Client: The target is a CHRD domain-containing protein from Dactylosporangium.

Target sequence: MRTVLTAAAALVVGATTGVTPAAAAPAPRSVSLSAYLSGAQEVPKGKGDPDATGIALLQLHRDGRLCYVLRVRNVGGDIDAAHLHRGRPGKNGPVSAPLAAPVWSGSVAACTRVGDRLAWRLRDDPERYYVNVHSSAYPDGALRGQLHRT

Starting minibinder sequence: SLVDELLDLLEKSIGNSEIFSLIHSYLFKLVMEGDKISDETIKEFIKAVKAGDVEKMREIINQ

Structure prediction before any mutation:
Amino acid sequence: MRTVLTAAAALVVGATTGVTPAAAAPAPRSVSLSAYLSGAQEVPKGKGDPDATGIALLQLHRDGRLCYVLRVRNVGGDIDAAHLHRGRPGKNGPVSAPLAAPVWSGSVAACTRVGDRLAWRLRDDPERYYVNVHSSAYPDGALRGQLHRT
Amino acid sequence: SLVDELLDLLEKSIGNSEIFSLIHSYLFKLVMEGDKISDETIKEFIKAVKAGDVEKMREIINQ
């Protein structure tokens, strides 16, 4: 038989002070993102390497760590930089984060930490961001592609 | 390399979002835990991808 005291005794804990913590906000979720890179997506039209293709795979962890794999092919010149940019398709935009360039055989895997604002934006609207890869033959960008949820 | 082969298979899977997502997840498992994963296990995953065996792919990811 459940006694009346069971309910009465339990309540004392929750009433003693304002020490009952407020419920914590949910932690940000991890997300998987991808981009398909091509020279045709460079801006203005015709500026990129018409032969270059690639893929970017990204995983944004709950703690703000951005891990990624880049693979590019048929890039003219020597690959020398990669960046994450904020910008819609058909528009150039500012660098949001540097990425390790795929300088060895066109591939790279690395992690970097991003700030809270960029992490939130990548979770909320990844299609607003693109990955851009530069080479000596294409200093403004050889190939690019918009992020999307995987 | 085995990673290069996985990237090739990923690119071939662009039209299949389920297989693409599973390869994507496995690649990041390798990035984060690769020192703990044998070449034999990676080859087993590649075999499952080539066979289209999604249940085996999930099983290996969750090891």

Consultant: Every structure and binding effect discussed here is computed, not measured.

Client: Is D8E in the binder a gain-of-affinity replacement?

Consultant: No, it sharply reduces predicted affinity. D8, on helix 1, forms salt bridges with the target's R71 and R73. Glutamate keeps the negative charge but carries it one methylene farther out, and the mutant cannot be placed reliably on the target. The arginine pair may need the shorter reach of aspartate here, though there are no trustworthy new contacts to confirm that. The starting design remains the baseline.

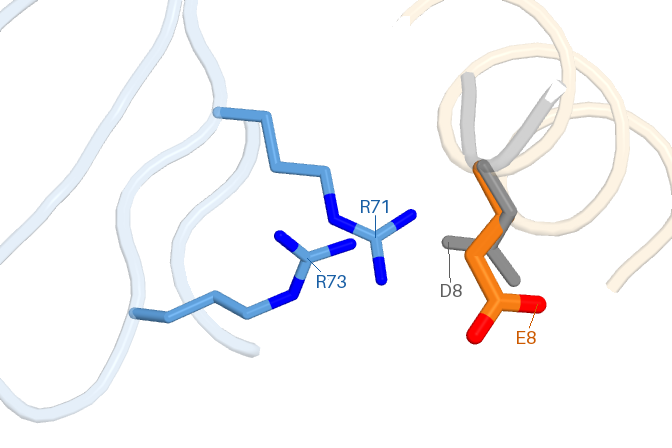
D8E beside target R71 and R73, with the old side chain in gray, the new one in orange and target residues in blue. In every panel, a dashed line is a polar contact in that particular model; the text counts only contacts that most of the models share.

Client: Would you label the H24Y mutant as gain, loss or neutral for binding?

Consultant: Neutral, by prediction. H24, on helix 2, lies against target S32, L57 and T150, and hydrogen bonds to T150 and the backbone of L33. Tyrosine keeps that packing and the L33 bond, reaches target Q59, and trades the T150 bond for one to the L58 backbone. Elsewhere, binder D4 loses a backbone hydrogen bond with target R71, binder E11 its salt bridge to R73, and binder F20 its contact with S34. Another polar aromatic ring seems to fit, with gains and losses perhaps cancelling. H24 stays.

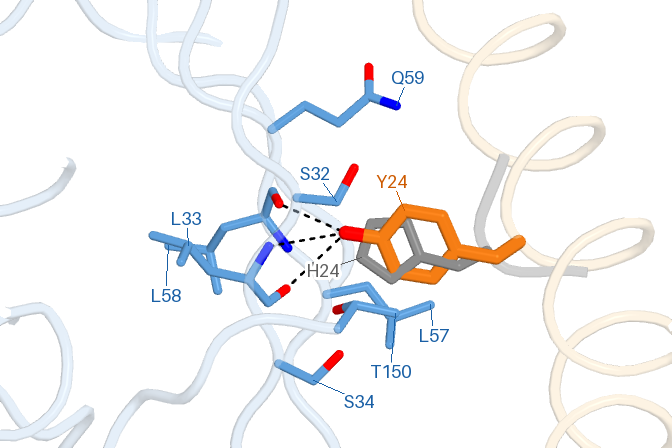
H24Y among target S32, L33, S34, L57, L58, Q59 and T150.

Client: Does D4E leave the binder's affinity intact?

Consultant: Predicted affinity actually increases. On helix 1, D4 makes a salt bridge and a backbone hydrogen bond with target R71, and E4 makes the same ones. The longer side chain might reach the arginine more comfortably, and glutamate generally suits a helix better, but the contacts themselves do not explain the gain. D4E enters the baseline.

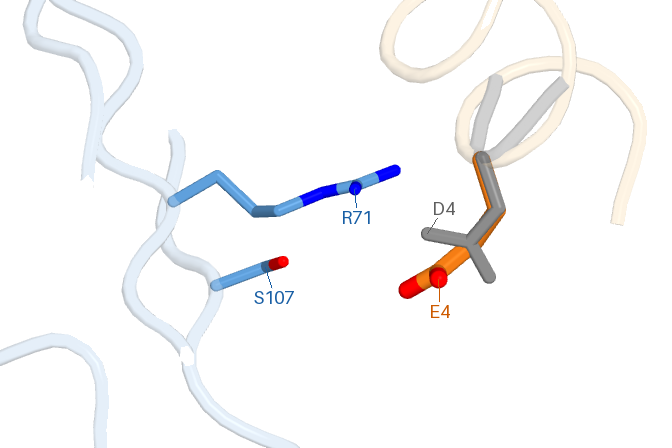
D4E with target R71 and S107.

Client: For binding to the target, is the M32E mutant an upgrade or a downgrade?

Consultant: A predicted upgrade. The binder's M32, on helix 2, only grazes target H61, R65, C67 and C111. Glutamate forms a salt bridge with R65, hydrogen bonds to H61 and rests against C67. This patch offers a positive charge and a polar ring, which a carboxylate can probably use much better than a nonpolar methionine. The baseline now carries D4E and M32E.

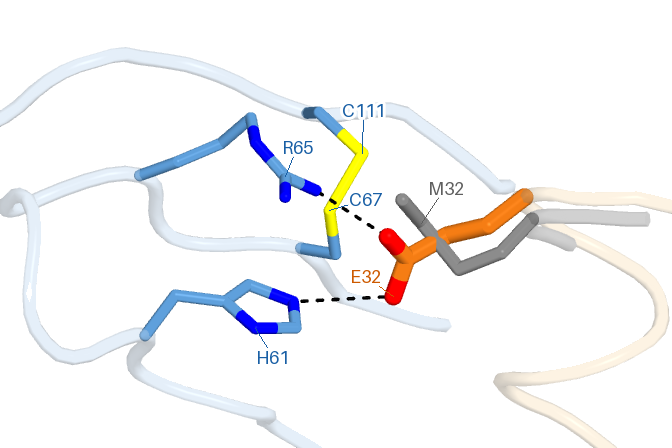
M32E with target H61, R65, C67 and C111.

Client: Should I14V be considered a gain-of-binding mutant?

Consultant: No, it is expected to lose binding. I14 sits in the loop between the binder's first two helices and leans on target Y36. Valine still touches that ring, but with one carbon fewer it presumably covers less of it. The baseline keeps I14.

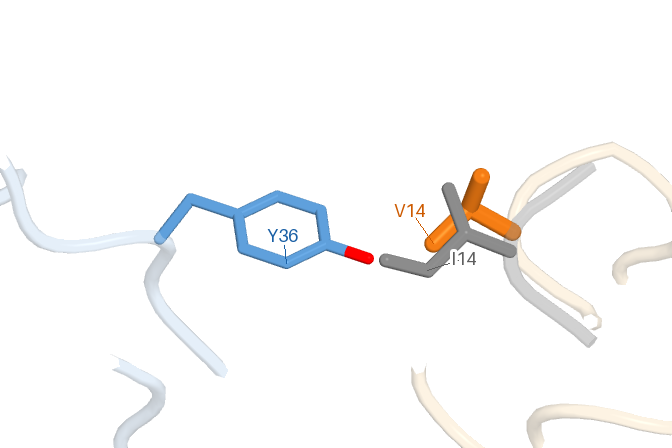
I14V next to target Y36.

Client: Is L7F a replacement that raises affinity?

Consultant: No, computed affinity falls steeply. L7, on helix 1, nestles against target V69 and R71. Phenylalanine keeps both and adds I55, while binder L27 gains contact with target L57. However, the salt bridge from binder E11 to target R71 disappears, as do the packing of binder F20 on L57 and a hydrogen bond from binder H24 to the L58 backbone. The bulky ring appears to shift the binder, gaining local contact at the expense of both helices. L7 is retained.

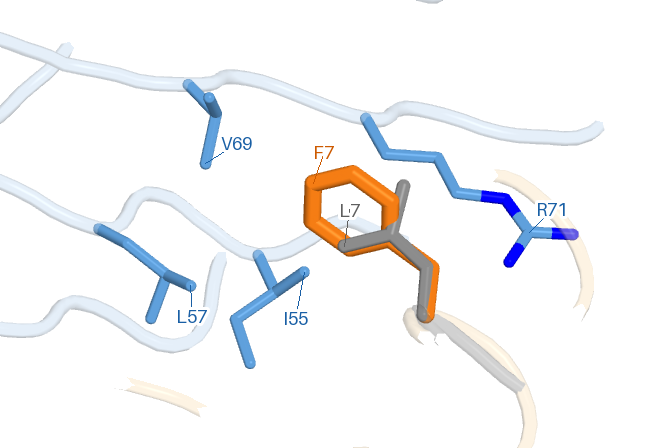
L7F with target I55, L57, V69 and R71, the old binder laid onto the new pose.

Client: How would you label F20K for binding: gain, loss or neutral?

Consultant: A large predicted loss. F20, on helix 2, spreads over target S34, Y36, I55, L57 and T150, whereas lysine merely brushes Y36 and T150. Binder I14 also comes away from Y36. Binder E4 picks up a salt bridge to target R73 but loses its backbone hydrogen bond with R71, and binder E11 lets go of R73. A flexible, charged chain is probably a poor substitute for a broad ring on this largely nonpolar surface. F20 stays.

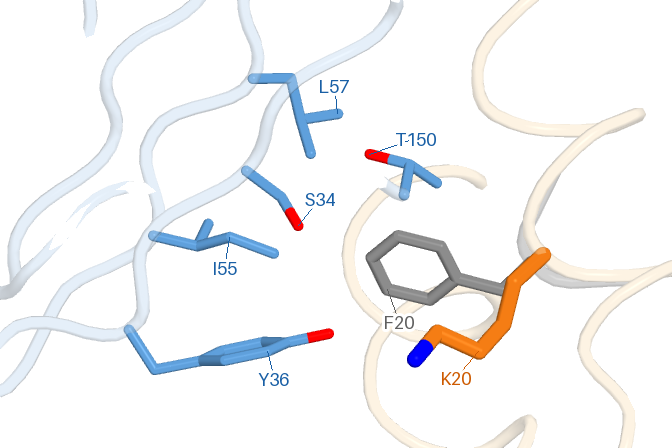
F20K with target S34, Y36, I55, L57 and T150.

Client: Does affinity survive the L10A replacement?

Consultant: Yes, modelled affinity is essentially intact. L10, on helix 1, contacts target I55 and L57, while alanine scarcely reaches I55. Binder F20 loses its contact with I55 too, but binder E11 settles against target I55 and R73, which may compensate. The leucine seems dispensable, yet removing it brings no advantage, so the baseline keeps it.

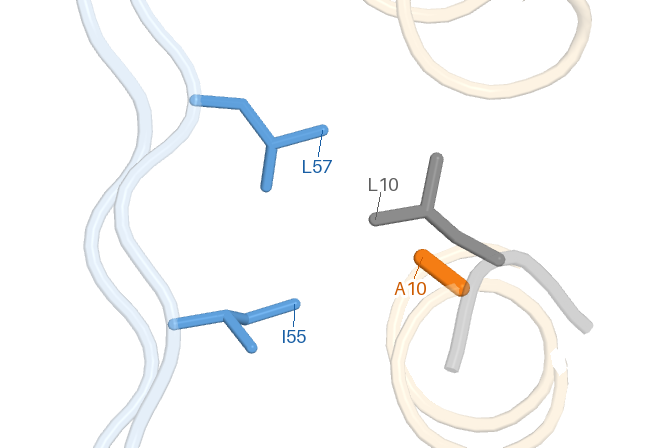
L10A with target I55 and L57.

Client: Is the E32H mutant an upgrade or a downgrade for binding?

Consultant: A downgrade in the predictions. Histidine at this helix 2 position still lies against target C67 and finds a hydrogen bond to Q59, but it gives up glutamate's bond to H61 and salt bridge with R65. Since both methionine and histidine trail glutamate, the negative charge is probably what counts. E32 remains.

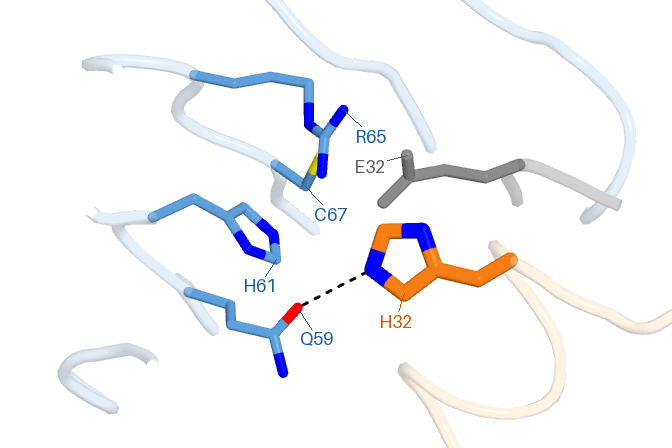
E32H with target Q59, H61, R65 and C67.

Client: Should L27I count as a gain-of-binding replacement?

Consultant: Yes, it is predicted to gain binding. L27, on helix 2, makes only glancing contact with target L57, and isoleucine packs properly against it. The two side chains are the same size, so branching closer to the backbone likely puts nonpolar surface where L57 can meet it. The gain comes even though binder E4 loses its backbone hydrogen bond with target R71. L27I joins D4E and M32E in the baseline.

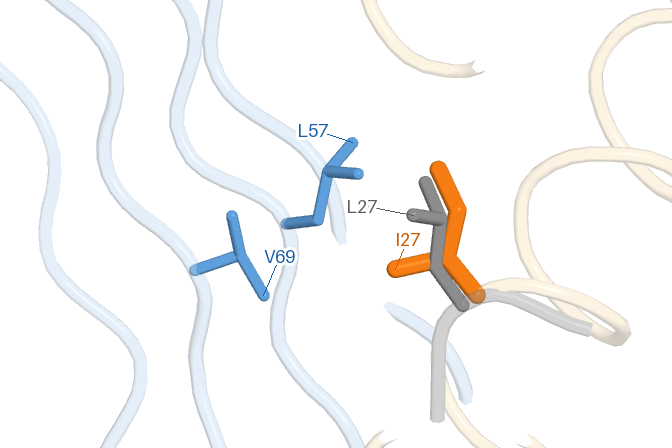
L27I with target L57 and V69.

Client: Is F28I a gain-of-affinity replacement?

Consultant: Yes, computed affinity improves. F28, on helix 2, touches target L57, L58, Q59, C67, Y68 and V69, and isoleucine keeps only L58 and Q59. Other binder residues gain, though: E4 forms a salt bridge with target R73, H24 packs against target L33, and I27 reaches target V69. The smaller side chain may let the whole binder sit better on the strands, so a residue with many neighbours is not necessarily the best fit. F28I is carried forward.

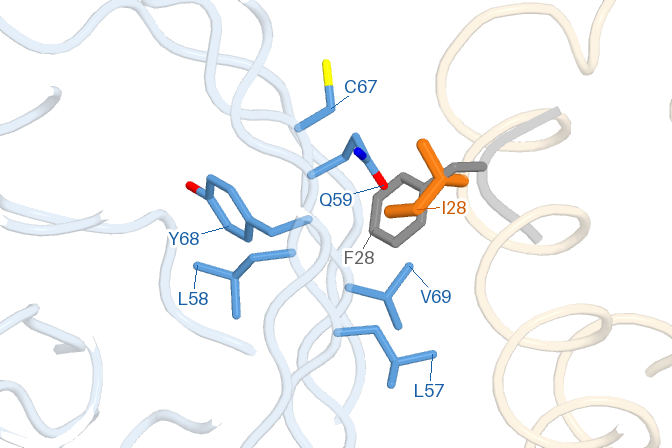
F28I with target L57, L58, Q59, C67, Y68 and V69.

Client: Is the H24D mutant a gain, a loss or neutral for binding?

Consultant: A heavy loss, as modelled. In this baseline, H24 on helix 2 fits against target S32, L33, L57 and T150, with hydrogen bonds to T150 and the L58 backbone. With aspartate, no dependable bound arrangement emerges. Given that tyrosine is tolerated, the site seems to want a ring that both packs and donates a hydrogen bond, and a short carboxylate offers neither. H24 is kept.

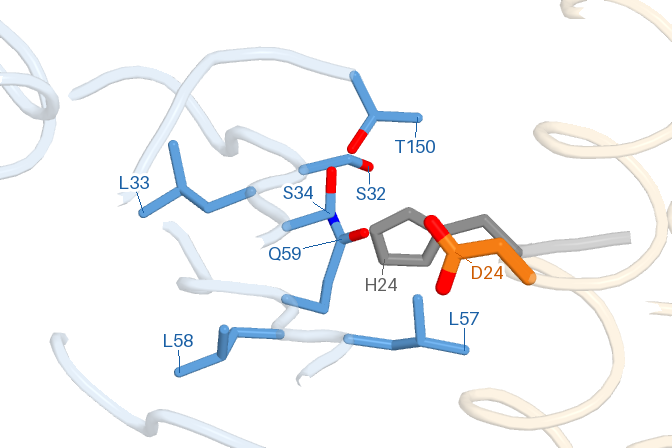
H24D with target S32, L33, S34, L57, L58, Q59 and T150.

Client: Does S17K leave the binder's affinity intact?

Consultant: Yes, affinity is expected to hold. S17, on helix 2, has no consistent contact with the target, and lysine only skims target T150. The added length and charge apparently find no useful partner. The baseline is unchanged.

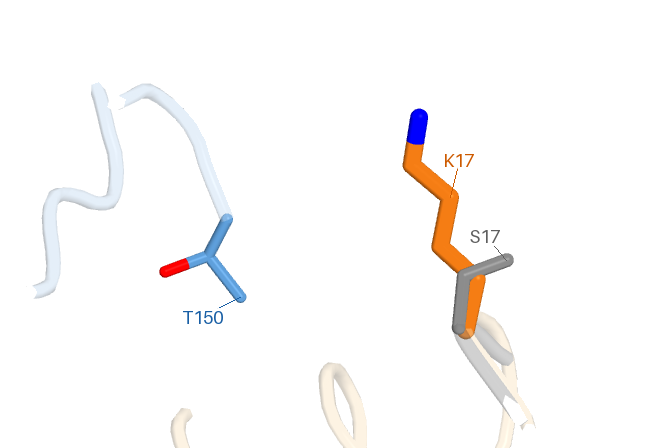
S17K near target T150.

Client: For binding, is E4D an upgrade or a downgrade?

Consultant: Neither; the prediction is a sideways move. E4, on helix 1, now rests on target R71 and forms salt bridges with R71 and R73. Aspartate keeps both bridges and exchanges the packing for a backbone hydrogen bond with R71, while binder L7 gains contact with target L57. This reverses an earlier gain at no clear cost, which suggests that the preferred length here depends on the rest of the interface. E4 stays.

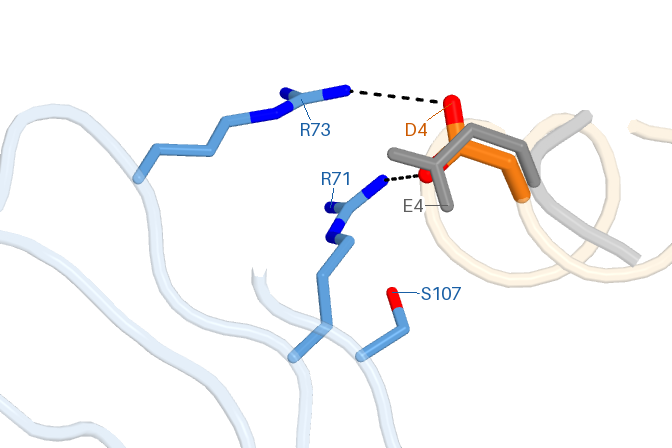
E4D with target R71, R73 and S107.

Client: Should S1D be considered a gain-of-binding mutant?

Consultant: No, its computed effect on binding is neutral. This is the binder's N-terminus, just ahead of helix 1, and neither serine nor aspartate holds a contact with the target. Binder F20 picks up target I55, without evident benefit. Extra negative charge seems to do little without a partner, and S1 remains.

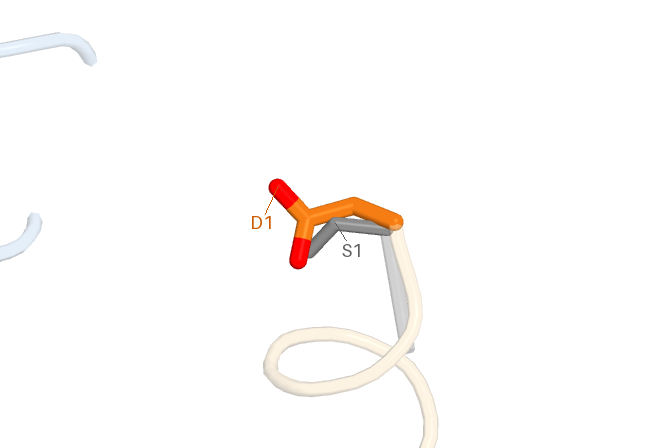
S1D, with no target residue close enough to be drawn.

Client: Is I27Y an affinity-raising replacement?

Consultant: No, it greatly reduces predicted affinity. Tyrosine on helix 2 touches target L57 and V69 just as isoleucine does, but over on helix 1, binder E4 loses its salt bridges with target R71 and R73. The larger ring may act as a wedge that keeps the other helix from seating. I27 is retained.

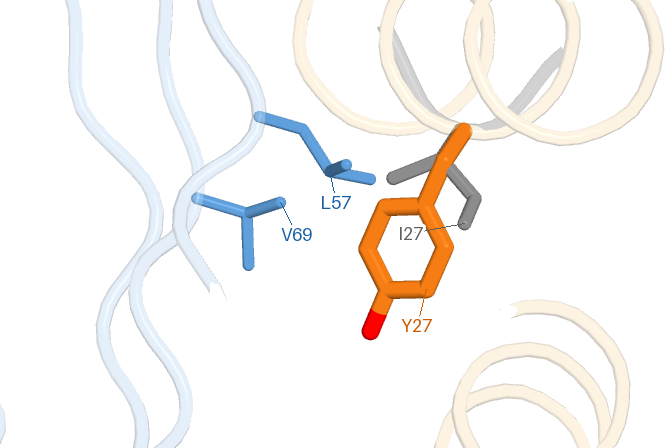
I27Y with target L57 and V69.

Client: Which label fits I27V for binding: gain, loss or neutral?

Consultant: Neutral, according to the predictions. Valine preserves the contacts with target L57 and V69. Like isoleucine, it branches at the beta carbon, whereas leucine and tyrosine do not, and both of those fare worse. A compact, beta-branched shape therefore seems to matter more than the extra carbon. The baseline keeps I27.

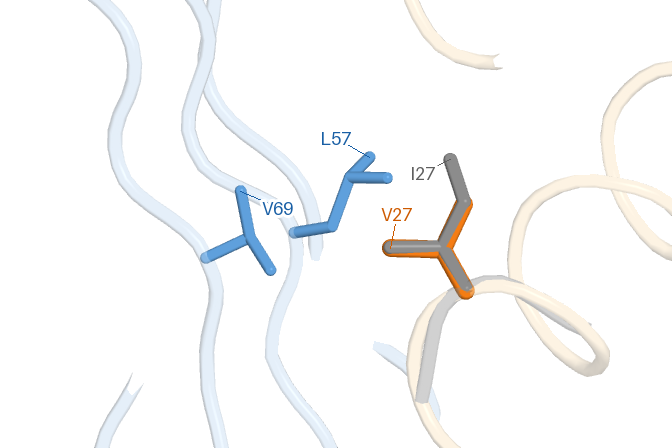
I27V with target L57 and V69.

Client: Does F20N leave affinity intact?

Consultant: No, modelled affinity drops a long way. In this baseline, F20 on helix 2 lies against target S34, Y36 and T150, while asparagine hardly reaches Y36 and T150. Asparagine is uncharged, so the similar result with lysine probably reflects more than charge: both remove the large nonpolar ring. F20 stays.

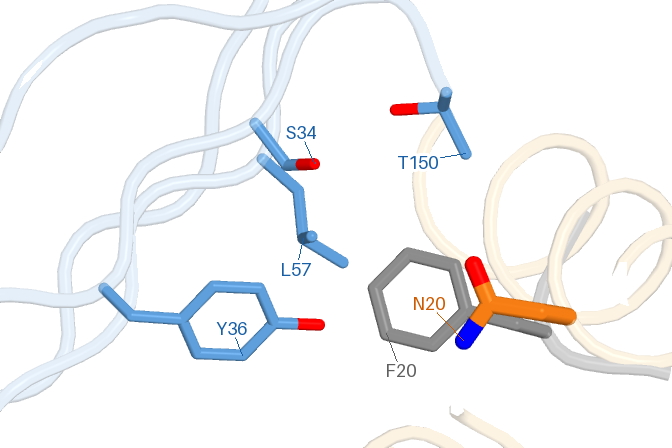
F20N with target S34, Y36, L57 and T150.

Client: Is the V31K mutant an upgrade or a downgrade for binding?

Consultant: A severe predicted downgrade. V31, on helix 2, sits against target A109, and the lysine mutant has no credible placement on the target. A close fit between small nonpolar side chains plausibly leaves no room for a long, charged one, although no reliable new contacts show this. V31 is kept.

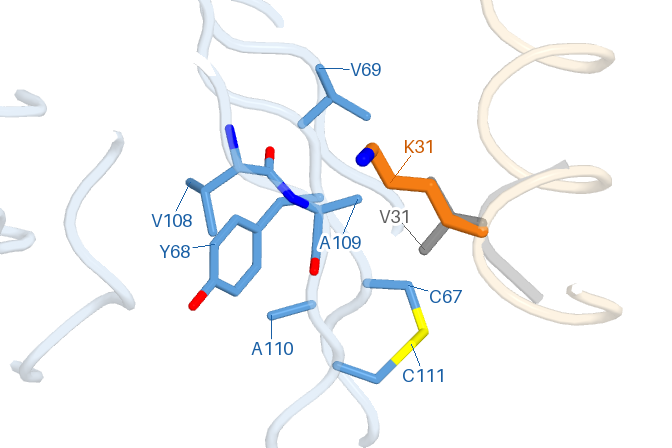
V31K laid onto the earlier design's pose, with target C67, Y68, V69, V108, A109, A110 and C111.

Client: Which design comes out best overall?

Consultant: The one carrying D4E, L27I, F28I and M32E. It is predicted to bind far better than the starting design, and its interface is modelled with confidence.

Final sequence: SLVEELLDLLEKSIGNSEIFSLIHSYIIKLVEEGDKISDETIKEFIKAVKAGDVEKMREIINQ

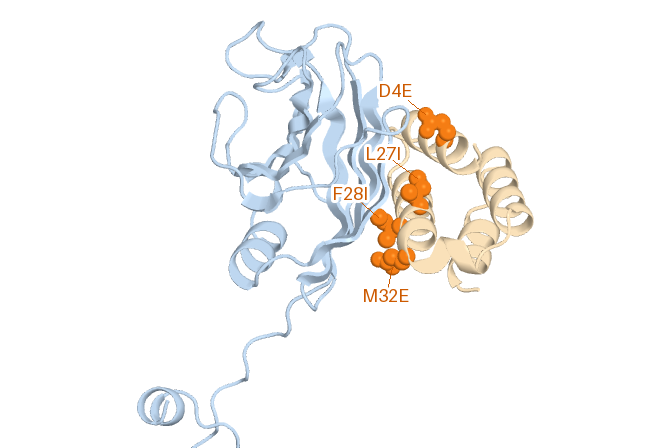
The whole final complex, with the target in pale blue, the binder in pale orange and the side chains that differ from the start as orange spheres.

Client: What does this target want from a binder?

Consultant: The predictions favor two helices lying across the target's strands, with close nonpolar packing flanked by acids. On helix 1, binder E4, D8 and E11 engage target R71, and the first two also reach R73. Position 8 favors aspartate over glutamate, while position 4 accepts either in the final setting. On helix 2, glutamate is favored at binder position 32, facing target H61 and R65.

For packing, the predictions favor a large nonpolar ring at binder position 20, by target Y36, and a hydrogen-bonding ring, histidine or tyrosine, at 24. Aliphatic side chains suit the other binder positions: leucine at 7, isoleucine at 14 and 28, isoleucine or valine at 27, and valine at 31. Positions 1, 10 and 17 tolerate the replacements tried.

They disfavor bulky rings at binder positions 7, 27 and 28, a shorter side chain at 14, lysine or asparagine at 20, aspartate at 24, lysine at 31 and loss of the acid at 32. Overall, they favor side chains that fit their own patch while letting both helices keep their contacts.